# A nanobody against a four-helix bundle copper-binding protein

One glutamate stood out on the helical face of this target, a four-helix bundle copper-binding protein from Bacteroidota. All three CDR loops of the starting nanobody touched it, and a framework arginine formed a salt bridge to it.

Target sequence: MRNEKLLSTLGNCINHCNYCADACLDEDNVKMMKDCIRTDKVCAEVCSTLNQVLVTGYKNVDGLVKYCIEICNACADECGQHEHQHCQDCAKACRECAKACEAYLA

Starting nanobody: QLQLVESGGGLVQAGGSMRLSCAASGSSIYGYTGWHRQAPGKQRELVAAITIGGTDYDDSVKGRFTISRDNTKNTVYLQMNSLKVEDTAVYYCARLNYFSRRAAYWGQGTQVTVSS

Computed backbone of the complex, before any changes:
Amino acid sequence: MRNEKLLSTLGNCINHCNYCADACLDEDNVKMMKDCIRTDKVCAEVCSTLNQVLVTGYKNVDGLVKYCIEICNACADECGQHEHQHCQDCAKACRECAKACEAYLA
Amino acid sequence: QLQLVESGGGLVQAGGSMRLSCAASGSSIYGYTGWHRQAPGKQRELVAAITIGGTDYDDSVKGRFTISRDNTKNTVYLQMNSLKVEDTAVYYCARLNYFSRRAAYWGQGTQVTVSS
Repeated sequence: MRNEKLLSTLGNCINHCNYCADACLDEDNVKMMKDCIRTDKVCAEVCSTLNQVLVTGYKNVDGLVKYCIEICNACADECGQHEHQHCQDCAKACRECAKACEAYLA
Repeated sequence: QLQLVESGGGLVQAGGSMRLSCAASGSSIYGYTGWHRQAPGKQRELVAAITIGGTDYDDSVKGRFTISRDNTKNTVYLQMNSLKVEDTAVYYCARLNYFSRRAAYWGQGTQVTVSS
């Protein structure tokens, strides 16, 4: 599989973002989690789109990769503000994903 | 952990120019980054913001300030031209949330003083 390591990292990020958004709904003060939930959902969608494009061998991907980096960093920034384990785990996964995307562009 | 460090502030005459820098460490420059300012006795206000999709400016600085990003230096800049006394403030760099525009991380700030 082409891009296998990056695809695996994207998959992990997608899973953490979707899980974190779902877990936020069960928190006592869900209103404090709105920004986290919304950012998680956007990050998961963008990472999913990049994942699907990368398996095709389409070559003009640098713009999408850069956008993915930006959204992953935004998600990590937001999730990292919350002490819940699912938020901290998601922030870490998003930072790792952003770094992997940066390495792809290098 | 993400750290933001501002530099480039100081004293400048009205009509002059100044460039502020916001260096990021612990994370990449790819993010929703804004410059805010807080004049004495005023609330902190967003004056410029940058994403990969573009830039946005407060009406009071449109045409005079330009926000930009240098990937090789992991730095965001605010070029301020045609400075006015009312631009006097502490300028803060911040990483913002896309939905609420709340700052997730703040820099320490840099003083800009515009003399008449």

That glutamate was Glu70, numbered sequentially along its chain, as are the nanobody's residues. Around it, CDR1 and CDR2 met the target's Lys66, Tyr67, Ile69 and Asn73, while CDR3 reached its acidic Asp35, Asp77 and Glu78. Both chains had an Arg95, and the two lay close together.

All structures and outcomes here were computed, with each effect judged by comparing predicted interfaces rather than by measurement.

## 1. Arg95His and Asn97Lys

Introduced into the starting binder, Arg95His and Asn97Lys were a predicted setback for binding. In CDR3, Arg95 had formed a salt bridge with the target's Asp77, and Asn97 a hydrogen bond with its Glu78. A shorter, mostly neutral histidine would probably lose that bridge, but the variant could not be placed reliably, and neither substitution could be blamed alone.

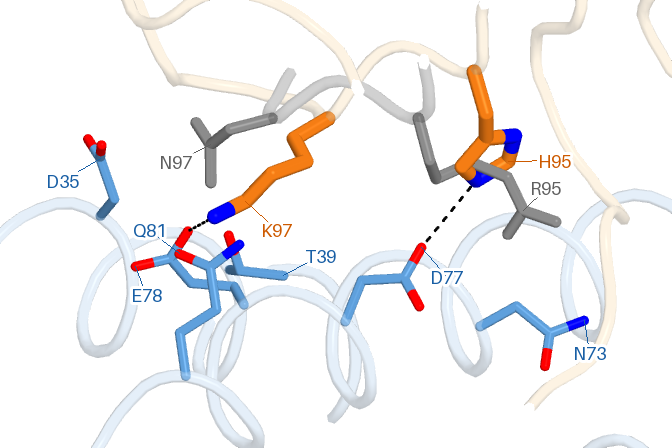
Asn97Lys and Arg95His, with old side chains in gray, new ones in orange, and target residues including Asp35, Asp77 and Glu78 in blue. In every panel, a dashed line is a polar contact in that particular model; a bond that most other predictions lack is treated as absent in the text.

## 2. Tyr30Leu

Against the current lead, still the starting design, Tyr30Leu was predicted to bind more weakly. This CDR1 tyrosine had rested against the target's Lys66, Ile69 and Glu70, with its backbone hydrogen-bonded to Asn73. A short, branched leucine may have covered that patch poorly, although no dependable pose emerged to confirm it.

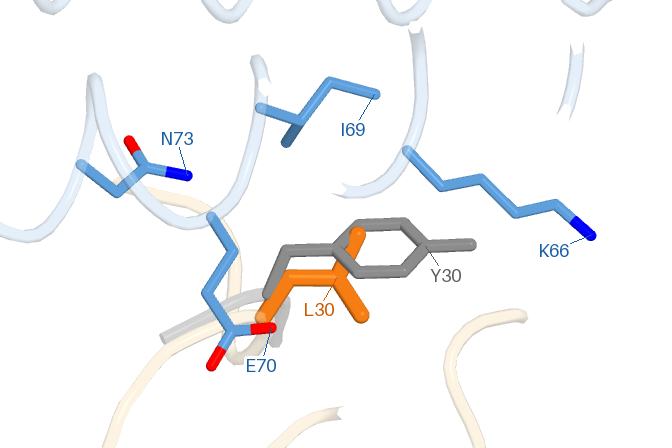
Tyr30Leu beside the target's Lys66, Ile69, Glu70 and Asn73.

## 3. Thr51Gln and Phe99Gln

There was reason to expect that Thr51Gln with Phe99Gln weakened binding. Thr51 in CDR2 had only grazed the target's Glu70, whereas Phe99 in CDR3 had lain against its Arg38, Thr39 and Val42. Losing the ring's nonpolar surface seemed the likelier cause, but the substitutions came together and the new pose was uncertain.

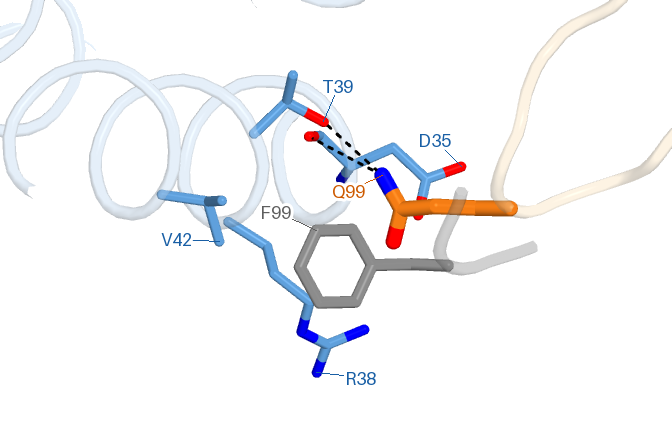
Phe99Gln with the target's Asp35, Arg38, Thr39 and Val42.

## 4. Tyr30Phe and Arg95Tyr

Modelled next were Tyr30Phe and Arg95Tyr, which appeared to impair binding. Phenylalanine preserved the CDR1 ring that had covered the target's Lys66 and Ile69, while tyrosine removed the CDR3 charge paired with its Asp77. I suspected the lost charge, though there was no trustworthy complex to inspect.

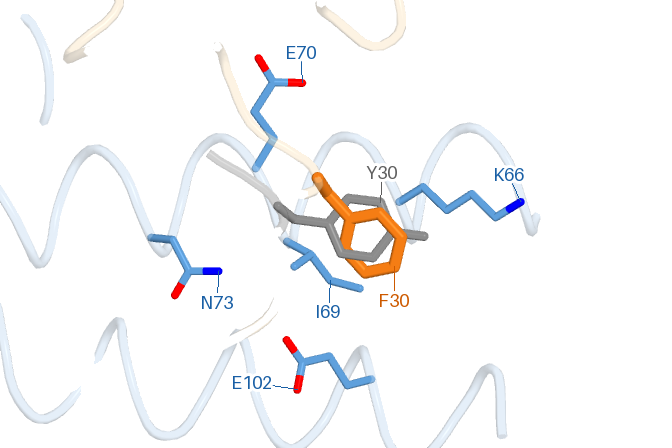
Tyr30Phe near the target's Lys66, Ile69, Glu70 and Asn73.

## 5. Ala104Met

The Ala104Met variant's predicted affinity probably sank below that of the current lead. This CDR3 alanine had sat against the target's Asp77 and Gln81, making a backbone hydrogen bond to the latter. So close an approach may have left little room for methionine, whose own contacts remained unresolved.

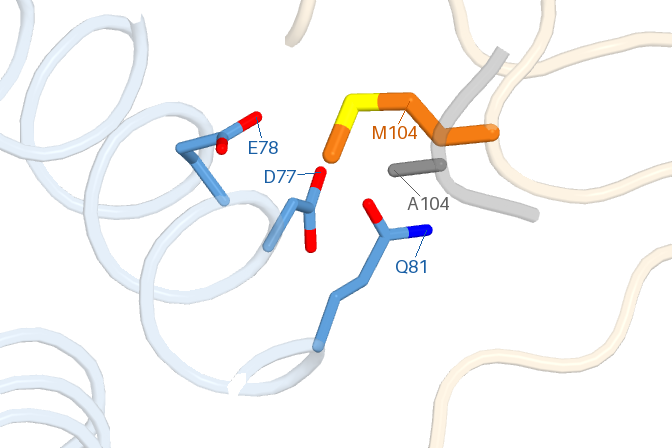
Ala104Met beside the target's Asp77, Glu78 and Gln81.

## 6. Asn97Leu

Introduced into CDR3, Asn97Leu was a predicted improvement for binding and became the current lead. Asparagine had touched the target's Asp35 and hydrogen-bonded to Glu78. Leucine instead nestled against Asp77, Glu78 and Gln81, and the binder's Phe99 gained contact with Asp35.

The binder gave up Ser100's hydrogen bond and Arg102's salt bridge to Asp35, along with Ala104's packing against Asp77. Even acidic side chains offer methylene groups to pack against, and covering these apparently outweighed the lost contacts.

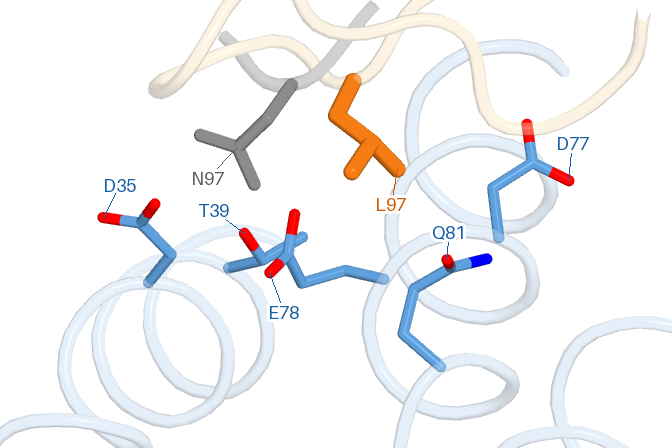
Asn97Leu among the target's Asp35, Asp77, Glu78 and Gln81.

## 7. Ile52Asp and Tyr98Asn

Compared with the new lead, Ile52Asp with Tyr98Asn gave weaker computed binding. Ile52 in CDR2 had fitted against the target's Lys66, Tyr67 and Glu70. Aspartate kept the backbone hydrogen bond to Glu70 but lost the packing and brought like charges together. In CDR3, Asn98 merely brushed the target's Ala74, whereas tyrosine had packed there and hydrogen-bonded to Glu70. Either change could have been responsible.

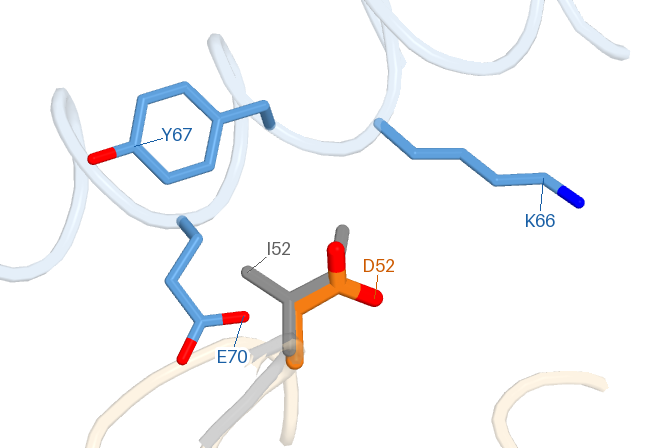
Ile52Asp with the target's Lys66, Tyr67 and Glu70.

## 8. Ser27Arg and Arg95Gly

Weaker binding was expected from Ser27Arg with Arg95Gly. Glycine abandoned the CDR3 salt bridge to the target's Asp77, and Arg27 supplied one from CDR1, though close to the target's own Arg95. The framework bridge from Arg69 to the target's Glu70 also disappeared. Reaching Asp77 from another loop seemed a poor replacement for the original arrangement.

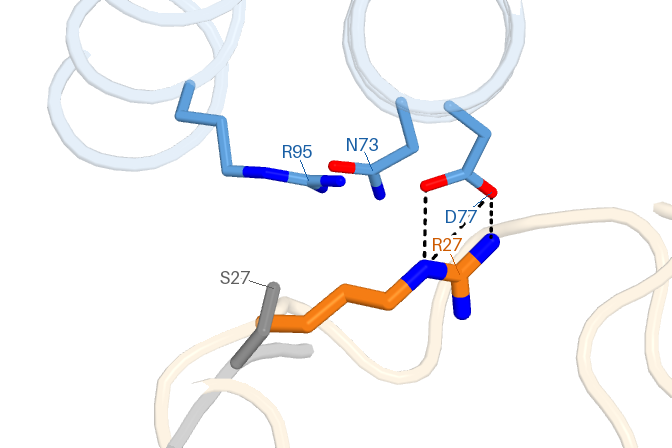
Ser27Arg near the target's Asn73, Asp77 and Arg95.

## 9. Leu97Lys

The Leu97Lys variant's modelled affinity probably fell below the current lead's. Lysine formed a salt bridge with the target's Glu78 and a hydrogen bond with Gln81, but lost leucine's packing against Asp77 and Gln81. Partly burying a charge strips away its water, a cost the new bonds may not have repaid.

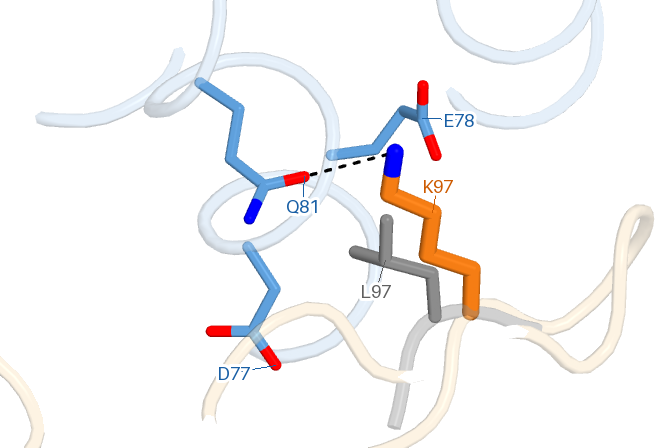
Leu97Lys beside the target's Asp77, Glu78 and Gln81.

## 10. Phe99Leu and Ser100Arg

Introduced together into CDR3, Phe99Leu and Ser100Arg were a large predicted setback. Leucine retained the ring's contacts with the target's Asp35 and Arg38 but lost Thr39. Arginine, replacing a serine that hardly reached the target, bridged to Asp35 and Glu78 and hydrogen-bonded to His82. The smaller side chain at 99, the bulky charge at 100, or both could have been costly.

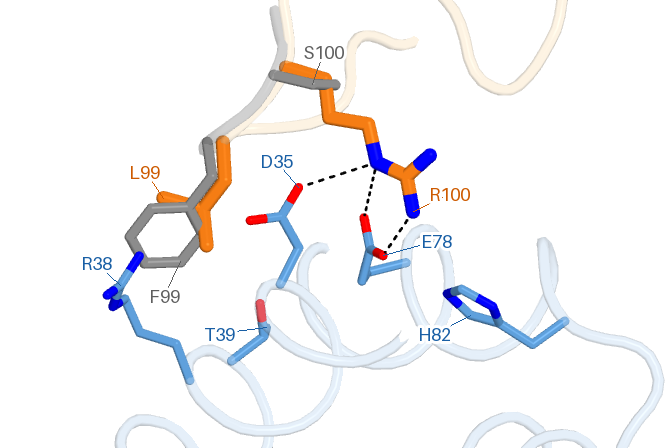
Phe99Leu and Ser100Arg with the target's Asp35, Arg38, Thr39, Glu78 and His82.

## 11. Tyr30Met and Gly31Ala

Against the current lead, Tyr30Met with Gly31Ala was predicted to bind more strongly, and both were carried forward alongside Leu97. Methionine kept the packing against the target's Lys66 and Ile69 and the backbone bond to Asn73, while letting go of Glu102. Alanine lightly touched Glu70 and Asn73.

Elsewhere, the binder's Ser27 gained a hydrogen bond to the target's Arg95, and its Tyr105 settled against Asp77. Flexible methionine may have fitted better, or alanine may have steadied CDR1, but neither was tested alone.

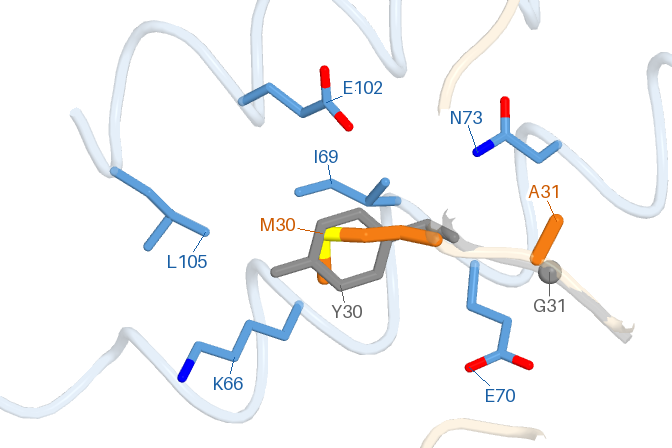
Tyr30Met and Gly31Ala near the target's Lys66, Ile69, Glu70, Asn73 and Glu102.

## 12. Ser27Tyr and Ser28His

There were grounds to expect that Ser27Tyr with Ser28His made binding weaker. These CDR1 serines had hydrogen-bonded to the target's Arg95 and Glu102, respectively. The rings leaned on the same partners without those bonds, suggesting that bulk was a poor trade for small polar contacts here.

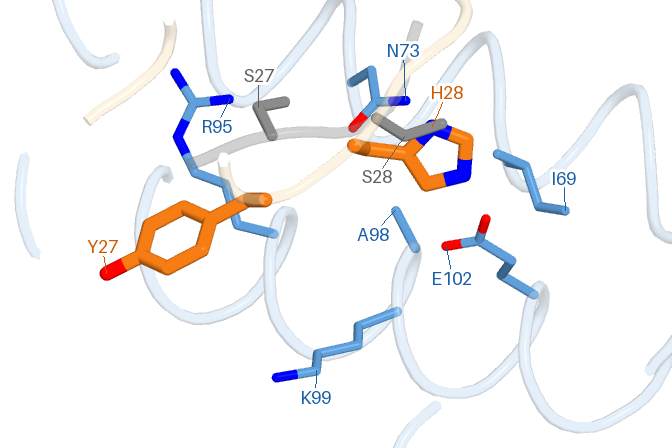
Ser27Tyr and Ser28His with target residues including Arg95 and Glu102.

## 13. Ile52Thr and Arg95Tyr

Modelled together, Ile52Thr and Arg95Tyr appeared to impair binding severely. Threonine offered less nonpolar surface than the isoleucine that had met the target's Lys66, Tyr67 and Glu70, and tyrosine could not form arginine's salt bridge to Asp77. Two anchors may have weakened at once, but the complex was too uncertain to show it.

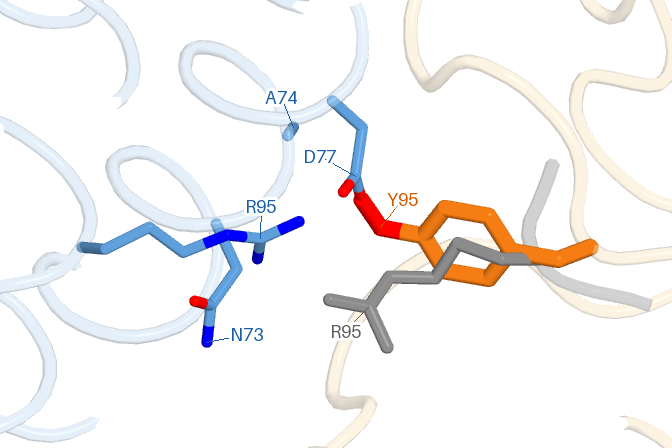
The binder's Arg95Tyr beside the target's Asn73, Ala74, Asp77 and Arg95.

## 14. Ser100Lys

The Ser100Lys variant's computed affinity probably dropped below the current lead's. Serine had only skimmed the target's Asp35, whereas lysine made a salt bridge to it, so the contacts did not explain the result. Exposed ion pairs often contribute little, and arginine here had also been part of a losing variant.

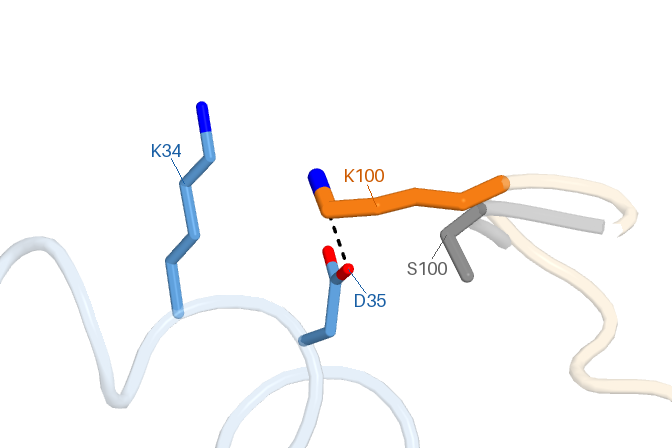
Ser100Lys near the target's Lys34 and Asp35.

## 15. Ala31Leu

Introduced into CDR1, Ala31Leu was a major predicted setback for binding. Leucine pressed against the target's Glu70, which alanine had scarcely touched, and the nanobody shifted. Its Ser27 and Ser28 lost their hydrogen bonds to the target's Arg95 and Glu102, and its Met30 left Lys66. The position apparently lacked room for leucine.

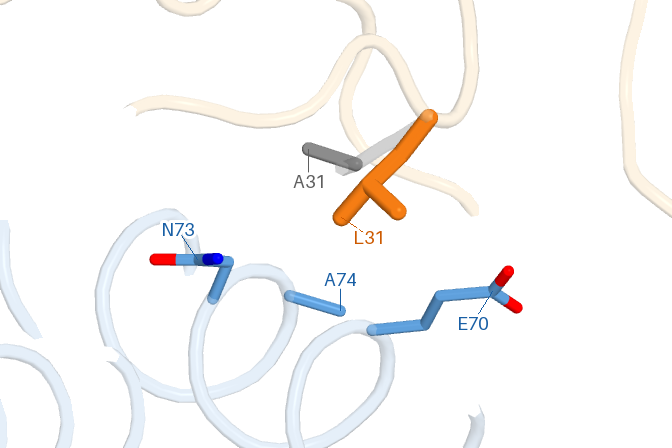
Ala31Leu with the target's Glu70, Asn73 and Ala74.

## 16. Ala31Lys

Set against the current lead, Ala31Lys gave far weaker predicted binding. Lysine lay against the target's Glu70 without forming a salt bridge. The binder's Met30 came away from Lys66 and Ile69, and its Ser27 lost the bond to the target's Arg95. As with leucine, crowding seemed the problem, despite the complementary charge.

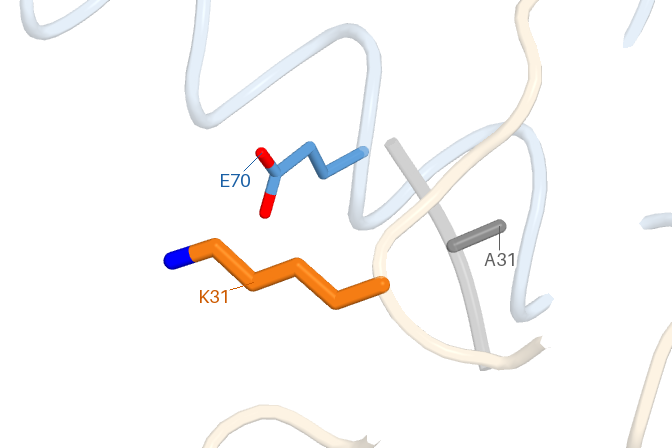
Ala31Lys beside the target's Glu70, with the old binder laid onto the new pose.

## 17. Tyr32Leu and Thr51Asn

There was reason to expect that Tyr32Leu in CDR1 with Thr51Asn in CDR2 strengthened binding, and both were kept. Each position only grazed the target's Glu70, before and after. The binder even lost Ser27's bond to the target's Arg95, Leu97's packing against Glu78 and Tyr105's against Asp77. The contacts left the gain unexplained, though an effect on loop shape was possible.

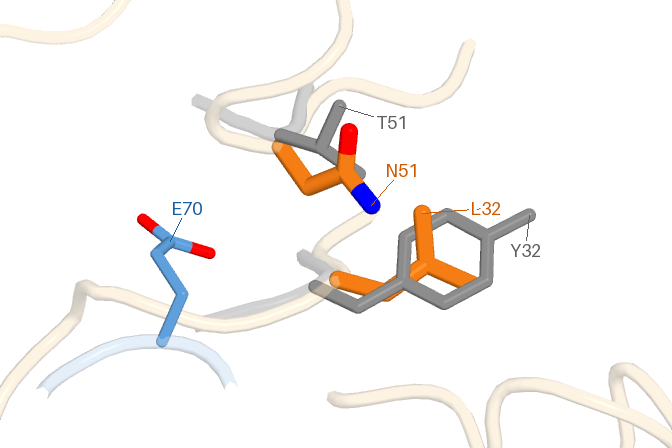
Tyr32Leu and Thr51Asn near the target's Glu70.

## The resulting design and what the target favored

The best design combined Tyr30Met, Gly31Ala, Tyr32Leu, Thr51Asn and Asn97Leu. Its interface was modelled with confidence, and its predicted binding was far better than at the start.

Final nanobody: QLQLVESGGGLVQAGGSMRLSCAASGSSIMALTGWHRQAPGKQRELVAAINIGGTDYDDSVKGRFTISRDNTKNTVYLQMNSLKVEDTAVYYCARLLYFSRRAAYWGQGTQVTVSS

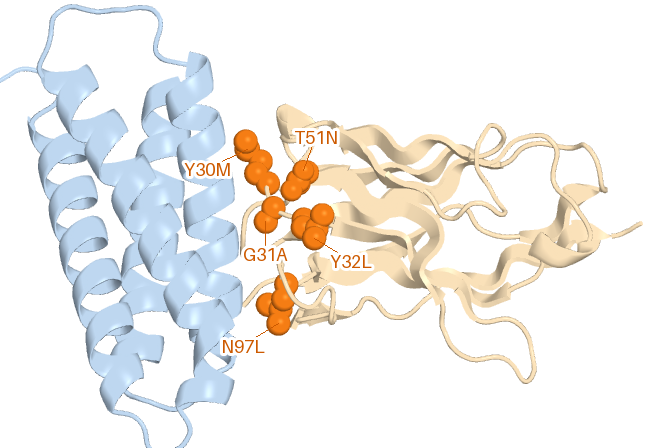
The whole final complex, with the target in pale blue, the binder in pale orange, and side chains that differ from the start as orange spheres.

The predictions favored nonpolar packing across this charged surface. The binder's Met30 lay on the target's Ile69, Ile52 on Lys66, Tyr67 and Glu70, Leu97 on Asp77 and Gln81, and Phe99 on Asp35 and Arg38. Only Leu97's benefit was isolated by a single substitution.

The favored design also kept two salt bridges, from the binder's Arg69 to the target's Glu70 and from the binder's Arg95 to Asp77. Every variant replacing the latter arginine fared worse, although each carried a second substitution. The backbones of binder residues 30 and 31 hydrogen-bonded to Asn73 and Glu70, while Arg102 and Tyr105 bonded to the target's Gln81 and Arg95, respectively.

The predictions disfavored bulky binder residues at 31, methionine at 104, leucine at 30 and lysine at 97 or 100, even when that lysine made a salt bridge. Paired substitutions also cautioned against polar residues at 52, rings at 27 and 28, and losing the ring at 99. Overall, they favored keeping the existing arginine bridges, leaving position 31 small, and fitting nonpolar side chains closely against the helices.